# Designing a nanobody against a DUF982 protein

The target is a DUF982 domain-containing protein from Xanthobacteraceae, and the sequence used here may be just one domain of it. The site spans strands, helices and the loops between them, with hydrophobic side chains lying among charged ones.

Target sequence: MKSIDISRHTDFRPQPVQIRVGSEDIEVRSLNCAIDLIRSLRHDRLGNYAEMLLVQLEAAREPEQQAKAWTAFRTWSTACGLDAQIARAA

Starting nanobody (VHH): QVQLVESGGGSVQPGESLRLSCQASGRLSDFFLMAWYRQAPGKQRELVARIVGPSNPSYGDSAWGRFTISRDNTRNTVYLQMTSLNVEDTAVYYCNGKIASIDNLAETETYWGRGTQVTVSS

This is the structural model for those sequences.
Amino acid sequence: MKSIDISRHTDFRPQPVQIRVGSEDIEVRSLNCAIDLIRSLRHDRLGNYAEMLLVQLEAAREPEQQAKAWTAFRTWSTACGLDAQIARAA
Amino acid sequence: QVQLVESGGGSVQPGESLRLSCQASGRLSDFFLMAWYRQAPGKQRELVARIVGPSNPSYGDSAWGRFTISRDNTRNTVYLQMTSLNVEDTAVYYCNGKIASIDNLAETETYWGRGTQVTVSS
């Protein structure tokens, strides 16, 4: 499956987030973009959290589910940045 | 070892269209980002278009409205469809790809093609 059904996400318009991957700043402006980004990363060791995040993102159909899924995605993106910040402090 | 190979460059007249292709030797789906850059003589290399994942494109100012980036993972190929070409589009066009692990988003593996020449002249 190459994409999520766009009709299910057309009304949800979160504040976009900026995510740093390497030297690239990526704007993620929809649940579809979030799903696509996570699926495009190398997943040889995808943990249970990342797998559950994808399930939550793909299943979000109602506004409150979509808001919760977006919050989960923002939490994941922040945790990734926190790990990079901890590594730089050494 | 992953290699990126561009094709489809050539000479065209202003107003014409051209499609560039970039074929990956490994799996294209392993790249979280594919991009096209260009460098004209005497100018700095500039981003033309990039696509994050399968369907999140963005464009540099010079490309907006005229160029379309797309990727076809079944053919292991990234395309740049260029329309309404003008002489300012004359440059060497480079394919670029980046791979990142979910375990370490601070580091990426970066790959470049050799480039393909596009010449727009009367």

Residues are numbered sequentially along each chain, not by an antibody scheme. All structures and binding outcomes here are computational estimates, with no measurements behind them.

In the starting model, the nanobody's F32 in CDR1 lay against target V21, I26, S40 and L41. Its R50 in CDR2 and K98 in CDR3 formed salt bridges with target E24, while other CDR3 residues reached target G22, R42 and W76. Each design below was built on the running best and compared with it.

1. F32K, in CDR1, had a strongly negative predicted effect. The phenylalanine had covered target V21, I26, S40 and L41, whereas the lysine could not be placed with any confidence. Burying a charge against this mostly hydrophobic patch is a likely cause, though the uncertain model cannot show it. The starting design remained the running best.

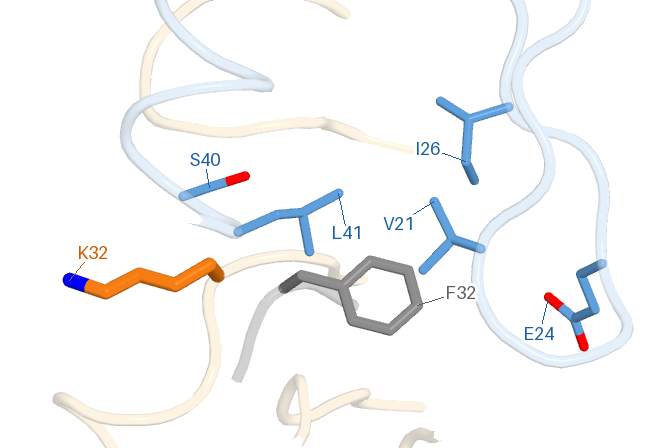
F32K beside target V21, I26, S40 and L41, with the old side chain in gray, the new one in orange and target residues in blue. Throughout, dashed lines are the polar contacts of just the one model drawn; only those that persist from model to model count as bonds in the text.

2. L105P, in CDR3, was predicted to bind better. The leucine had touched target L41 and W76. Proline met target L82 instead and kept the backbone hydrogen bond to target G22. Nearby, binder I102 traded target L41 for C80, and binder N56 lost its hydrogen bond to target R29. Proline restricts the backbone, so it may have steadied the loop against this hydrophobic surface. This design became the running best.

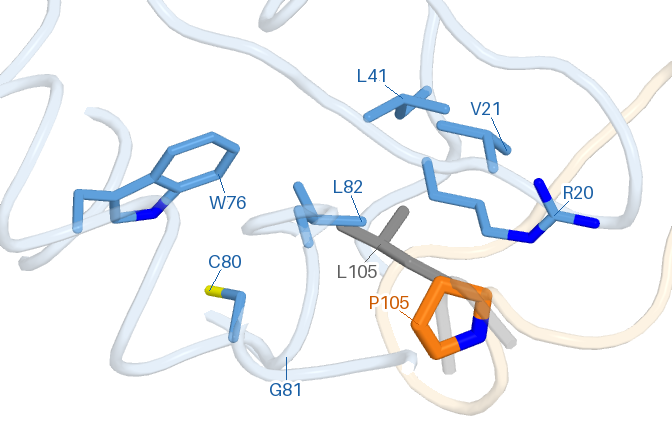
L105P with target V21, L41, W76, C80 and L82.

3. With V52P in CDR2, the modelled interaction got weaker. Both valine and proline rested against target I26, and binder F32 even added a contact with target E24, so the contacts do not explain the decline. Proline may have strained the backbone at this position. V52 stayed.

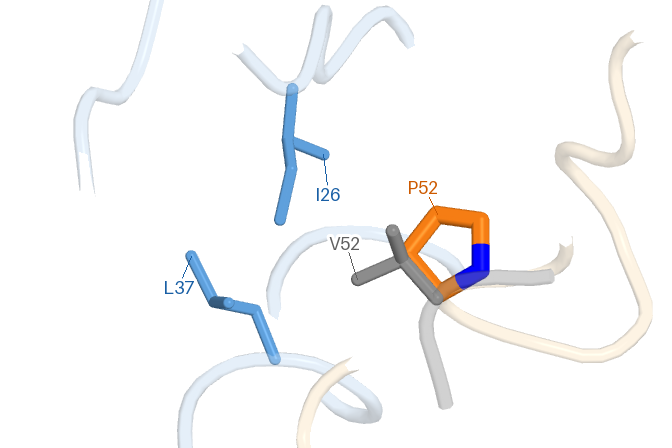
V52P with target I26 and L37.

4. D103Y, in CDR3, was inferior by the score. The aspartate had sat near the like charge of target D44, but it also lay against target R45 and hydrogen-bonded to its backbone. Tyrosine removed that repulsion, touched target H43 and R45, and bonded to the backbone of L46 instead. Perhaps an acid beside R45 was worth more than the added aromatic surface. D103 was retained.

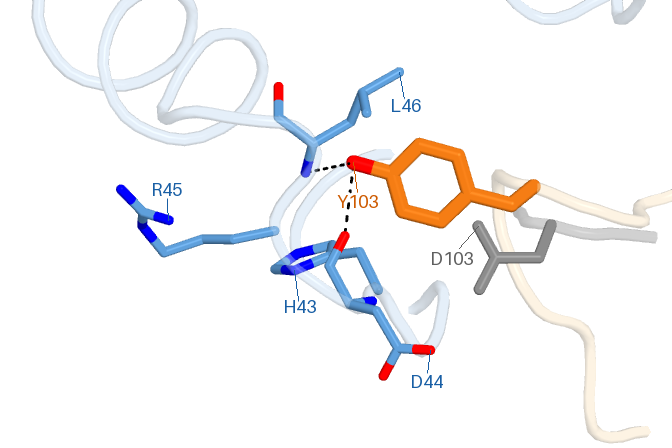
D103Y with target H43, D44, R45 and L46.

5. K98G, in CDR3, made the nanobody less likely to bind, by the model. The lysine's salt bridge with target E24 vanished, and glycine offered no lasting contact in its place. Binder F32 and V52 picked up contacts with E24, but binder R50, S55 and N56 each lost a hydrogen bond. The charge pair may therefore have helped position CDR2 as well. K98 was kept.

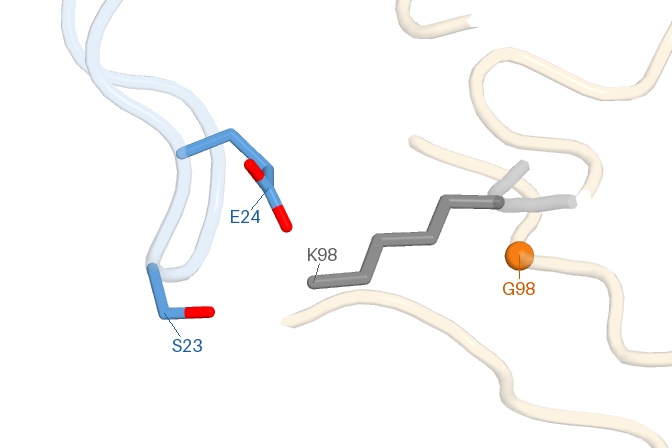
K98G with target S23 and E24.

6. P57I, in CDR2, had a positive predicted effect. Proline had made no consistent contact, while isoleucine formed a backbone hydrogen bond with target I4 and nestled against I6. Binder S55 also gained a backbone bond to I6 and contacts with I6 and S7, although binder F32 lost target I26. Unlike proline, isoleucine has a backbone NH to donate, and its branched side chain suits extended strands. Both probably helped CDR2 pair with the target's N-terminal strand. This design became the running best.

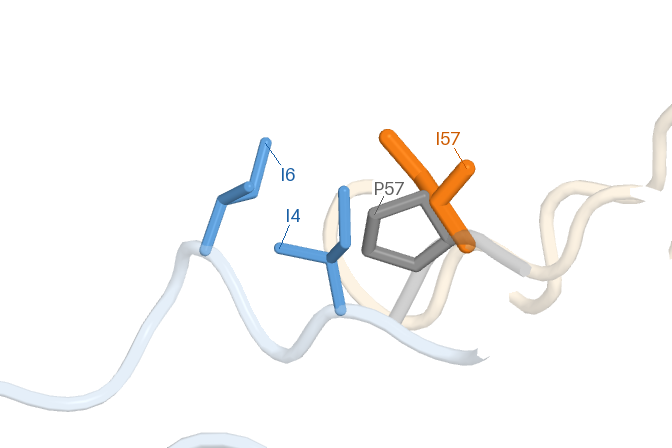
P57I with target I4 and I6.

7. Y59V, in CDR2, left predicted binding about the same. Valine preserved the backbone hydrogen bond to target K2 but gave up the tyrosine's contact with target I4, which binder I57 took over. The aromatic ring thus seemed dispensable as long as the backbone pairing held. The running best kept Y59.

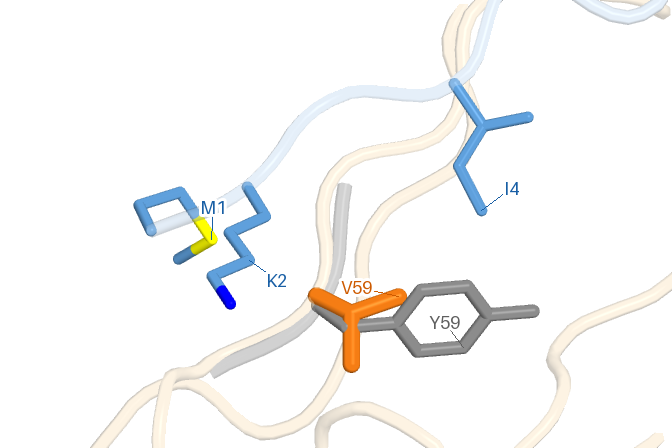
Y59V with target M1, K2 and I4.

8. P54K in CDR2 and S101D in CDR3 were together superior by the score. Lysine kept the proline's contact with target D36 and added a hydrogen bond to it through its own backbone. At 101, serine had only grazed target R42 and D44, whereas aspartate formed a salt bridge with R42. Binder D30 also reached R42, F32 regained target I26 and S55 bonded to target S7, while binder I102 lost target W76 and C80 and K98 lost its bond to target S23. Either substitution could plausibly have helped, and their shares cannot be separated. Both entered the running best.

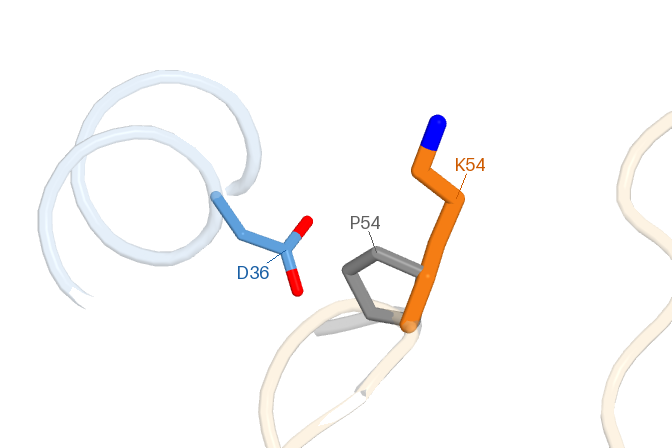
P54K with target D36.

9. K98E, in CDR3, was predicted to bind worse. Glutamate still lay against target E24, but a salt bridge had become a meeting of two negative charges, and binder S55 lost its hydrogen bond to target S7. Together with the glycine result, this suggests that position 98 needs a positive charge more than mere bulk. The lysine stayed.

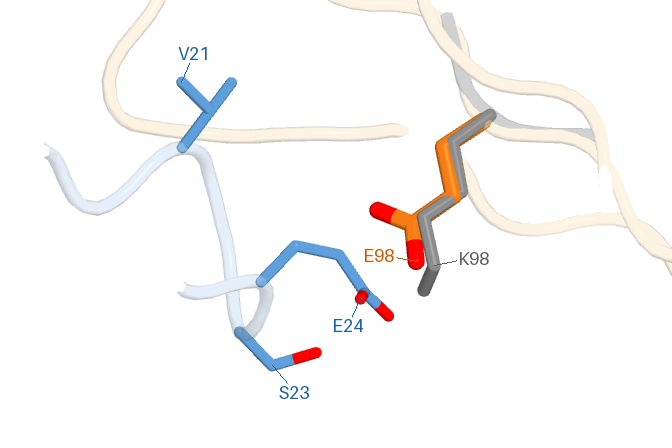
K98E with target V21, S23 and E24.

10. The predicted effect of I99L with T108Q, both in CDR3, was negative. Leucine lay against target R42 just as isoleucine had. Threonine had fitted closely against target V21 and G22, but the longer, more flexible glutamine hardly reached them. That was the visible loss, although the change of shape at 99 may also have mattered. Neither substitution was adopted.

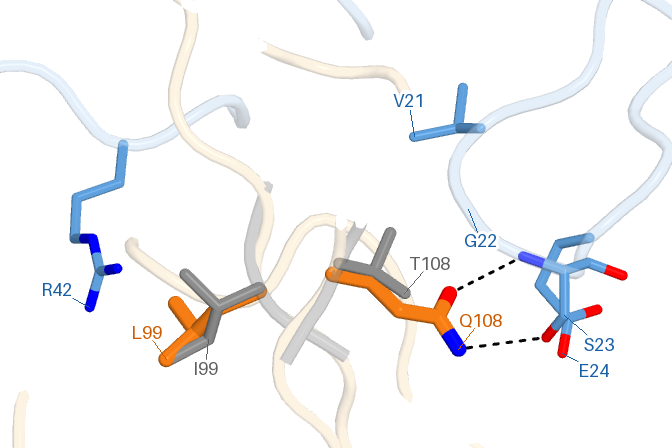
T108Q and I99L with target V21, G22 and R42.

11. A106K, in CDR3, was neutral by the score. Alanine and lysine made the same backbone hydrogen bond to target G22, and the longer side chain found no new partner. This position appeared to act through its main chain, and the running best retained A106.

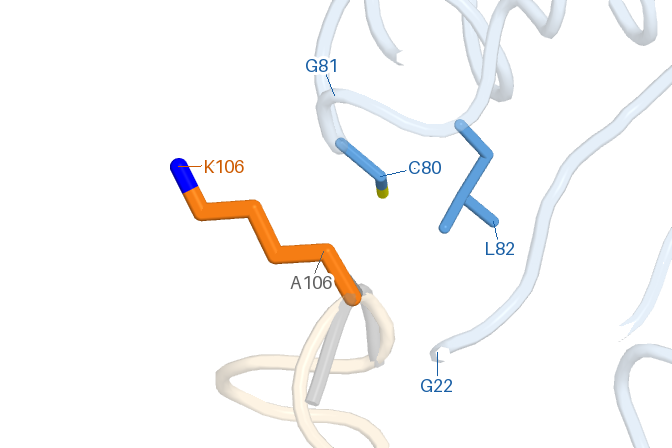
A106K with target G22, C80, G81 and L82.

12. The modelled interaction weakened with L33Y in CDR1 and I57T in CDR2. Tyrosine touched target E24 as leucine had, but threonine held neither the isoleucine's backbone bond to target I4 nor its contact with I6. Binder S55 also let go of I6, and framework L47 of target M1, while binder K98 regained target S23. The smaller, polar threonine may have loosened the strand pairing, though it was not tried alone. Both substitutions were dropped.

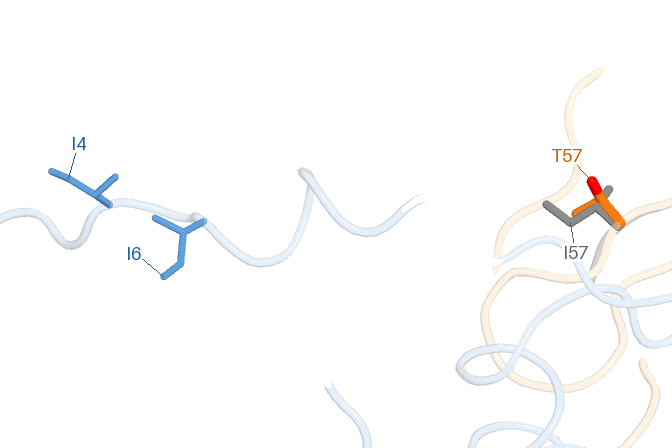
I57T with target I4 and I6.

13. F32Y, in CDR1, was predicted to bind about as well as the running best. The ring still covered target V21, I26 and S40, losing L41 but gaining a hydrogen bond to the backbone of V21. Binder K98 also bonded to target S23. The patch apparently tolerated a hydroxyl on an otherwise hydrophobic ring. F32 remained.

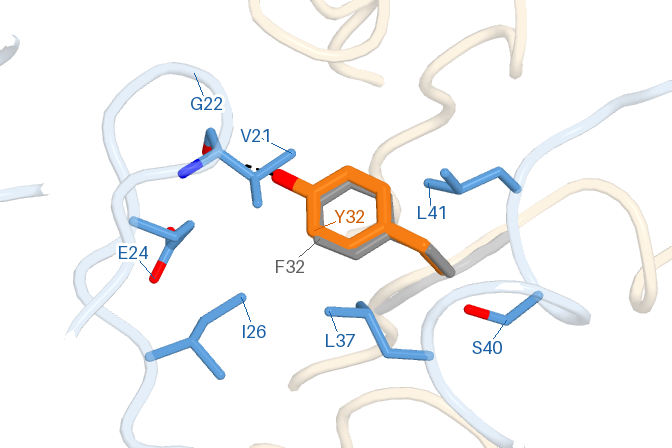
F32Y with target V21, I26, S40 and L41.

14. E109F, in CDR3, made little difference to the modelled interaction. The glutamate's salt bridge with target R42 gave way to a glancing contact from phenylalanine. Binder D101 also paired with that arginine, which may explain why this bridge was expendable. The running best kept E109.

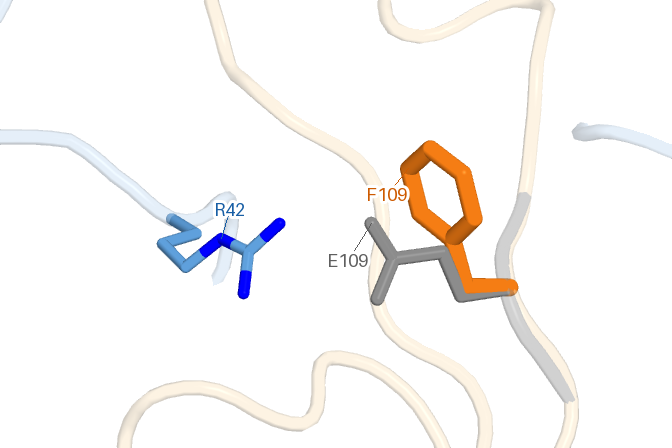
E109F with target R42.

15. With F32L in CDR1 and S55A in CDR2, the nanobody was about as likely to bind, by the model. Leucine retained target V21, S40 and L41 but missed I26. Alanine lost the serine's side-chain hydrogen bonds to target S7 and D36 while keeping the backbone bonds to I6 and D36, and binder I57 slipped off I6. A hydrophobe at 32 and a small residue at 55 seemed sufficient, unless opposing effects cancelled. Neither change was carried forward.

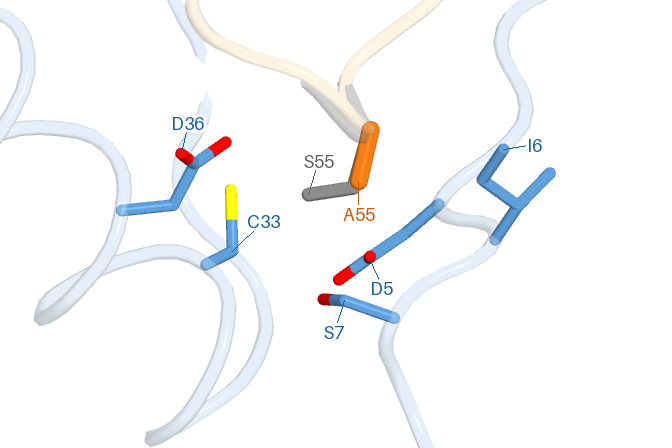
S55A with target I6, S7 and D36.

16. S55T in CDR2 and A100T in CDR3 were jointly inferior by the score. T55 kept the bonds to target I6 and D36 and pressed against D36, but lost the hydrogen bond to S7. T100 kept its backbone bond to target R42 and added contacts with V21 and L41. Around it, binder D101 lost its salt bridge with R42 and sat near the like charge of target D44. Binder D30 lost R42 and P105 lost L41, although I102 regained target W76. Extra bulk may have displaced the loops, but either threonine could be responsible. S55 and A100 stayed.

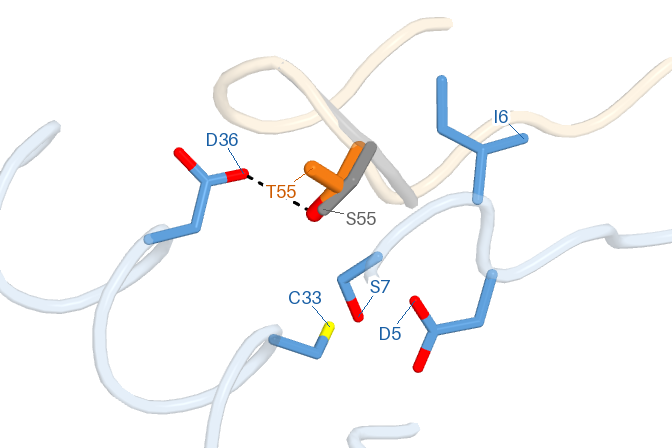
S55T with target I6, S7, C33 and D36.

17. F31L in CDR1 with R50D in CDR2 was predicted to bind far worse. Position 31 only brushed target S40 with either side chain. The arginine had formed a salt bridge with target E24 and a hydrogen bond to the backbone of D25, and aspartate made neither. Binder K54 and S55 also lost their backbone bonds to target D36, despite some gains in CDR3. Reversing the charge opposite an acidic strand is the likelier cause, though it was not isolated. The running best was unchanged.

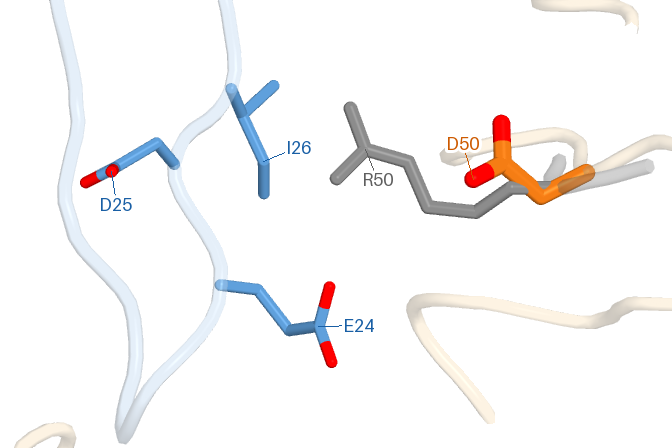
R50D with target E24, D25 and I26.

18. Y59R in CDR2 and D101S in CDR3 made the modelled interaction much weaker. Arginine lost the tyrosine's backbone bond to target K2, while binder S55 came away from target I6 and L47 from M1. Serine exchanged the salt bridge with target R42 for a hydrogen bond to D44. Since valine had been tolerated at 59, a positive charge near K2 may have upset the strand pairing, but the lost salt bridge could also have contributed. Neither substitution was kept.

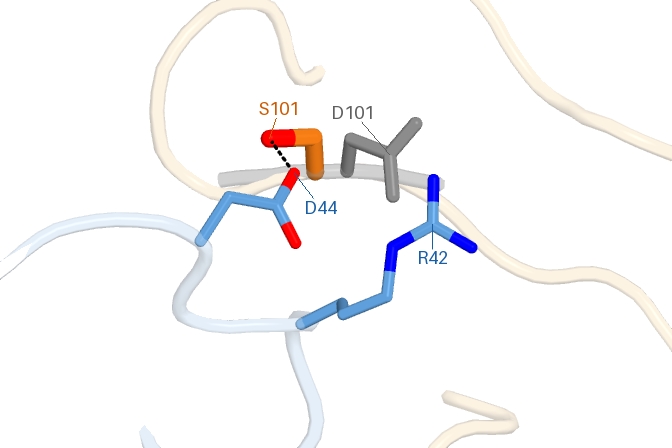
D101S with target R42 and D44.

The overall best was design 8, carrying P54K, P57I, S101D and L105P. It was predicted to bind far better than the starting nanobody, and its interface was modelled with confidence.

Final sequence: QVQLVESGGGSVQPGESLRLSCQASGRLSDFFLMAWYRQAPGKQRELVARIVGKSNISYGDSAWGRFTISRDNTRNTVYLQMTSLNVEDTAVYYCNGKIADIDNPAETETYWGRGTQVTVSS

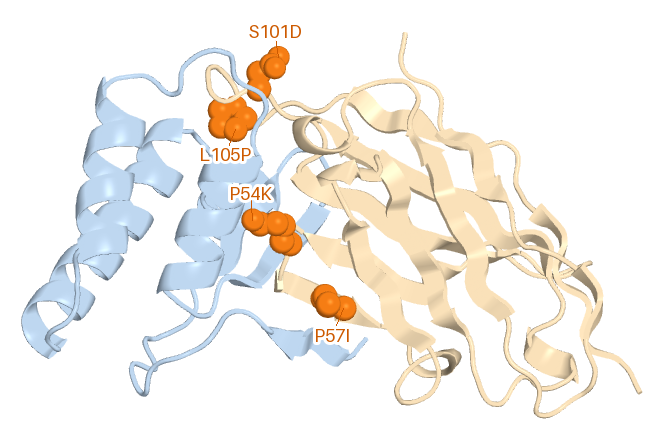
The final complex, with the target in pale blue, the nanobody in pale orange and side chains that differ from the start as orange spheres.

The predictions favor a binder whose CDR2 runs alongside the target's N-terminal segment, with positions 55, 57 and 59 making backbone hydrogen bonds to target I6, I4 and K2. Isoleucine suited 57, serine or alanine suited 55, and tyrosine or valine suited 59. They also favor positive charges at binder 50 and 98 facing target E24, and a hydrophobic or aromatic side chain at 32 over target V21 and L41. In CDR3, they prefer proline at 105 near target L82 and aspartate at 103 beside R45. Aspartate at 101 against target R42 and lysine at 54 against D36 are supported as a pair, while binder 106 and 109 appear more forgiving.

The substitutions to avoid, by the same predictions, are lysine at 32, proline at 52 or 57, tyrosine at 103 and loss of the positive charge at 98. An acid at 50, arginine at 59, glutamine at 108 and threonine at 55, 57 or 100 also look unfavorable, although each was tried only alongside another substitution.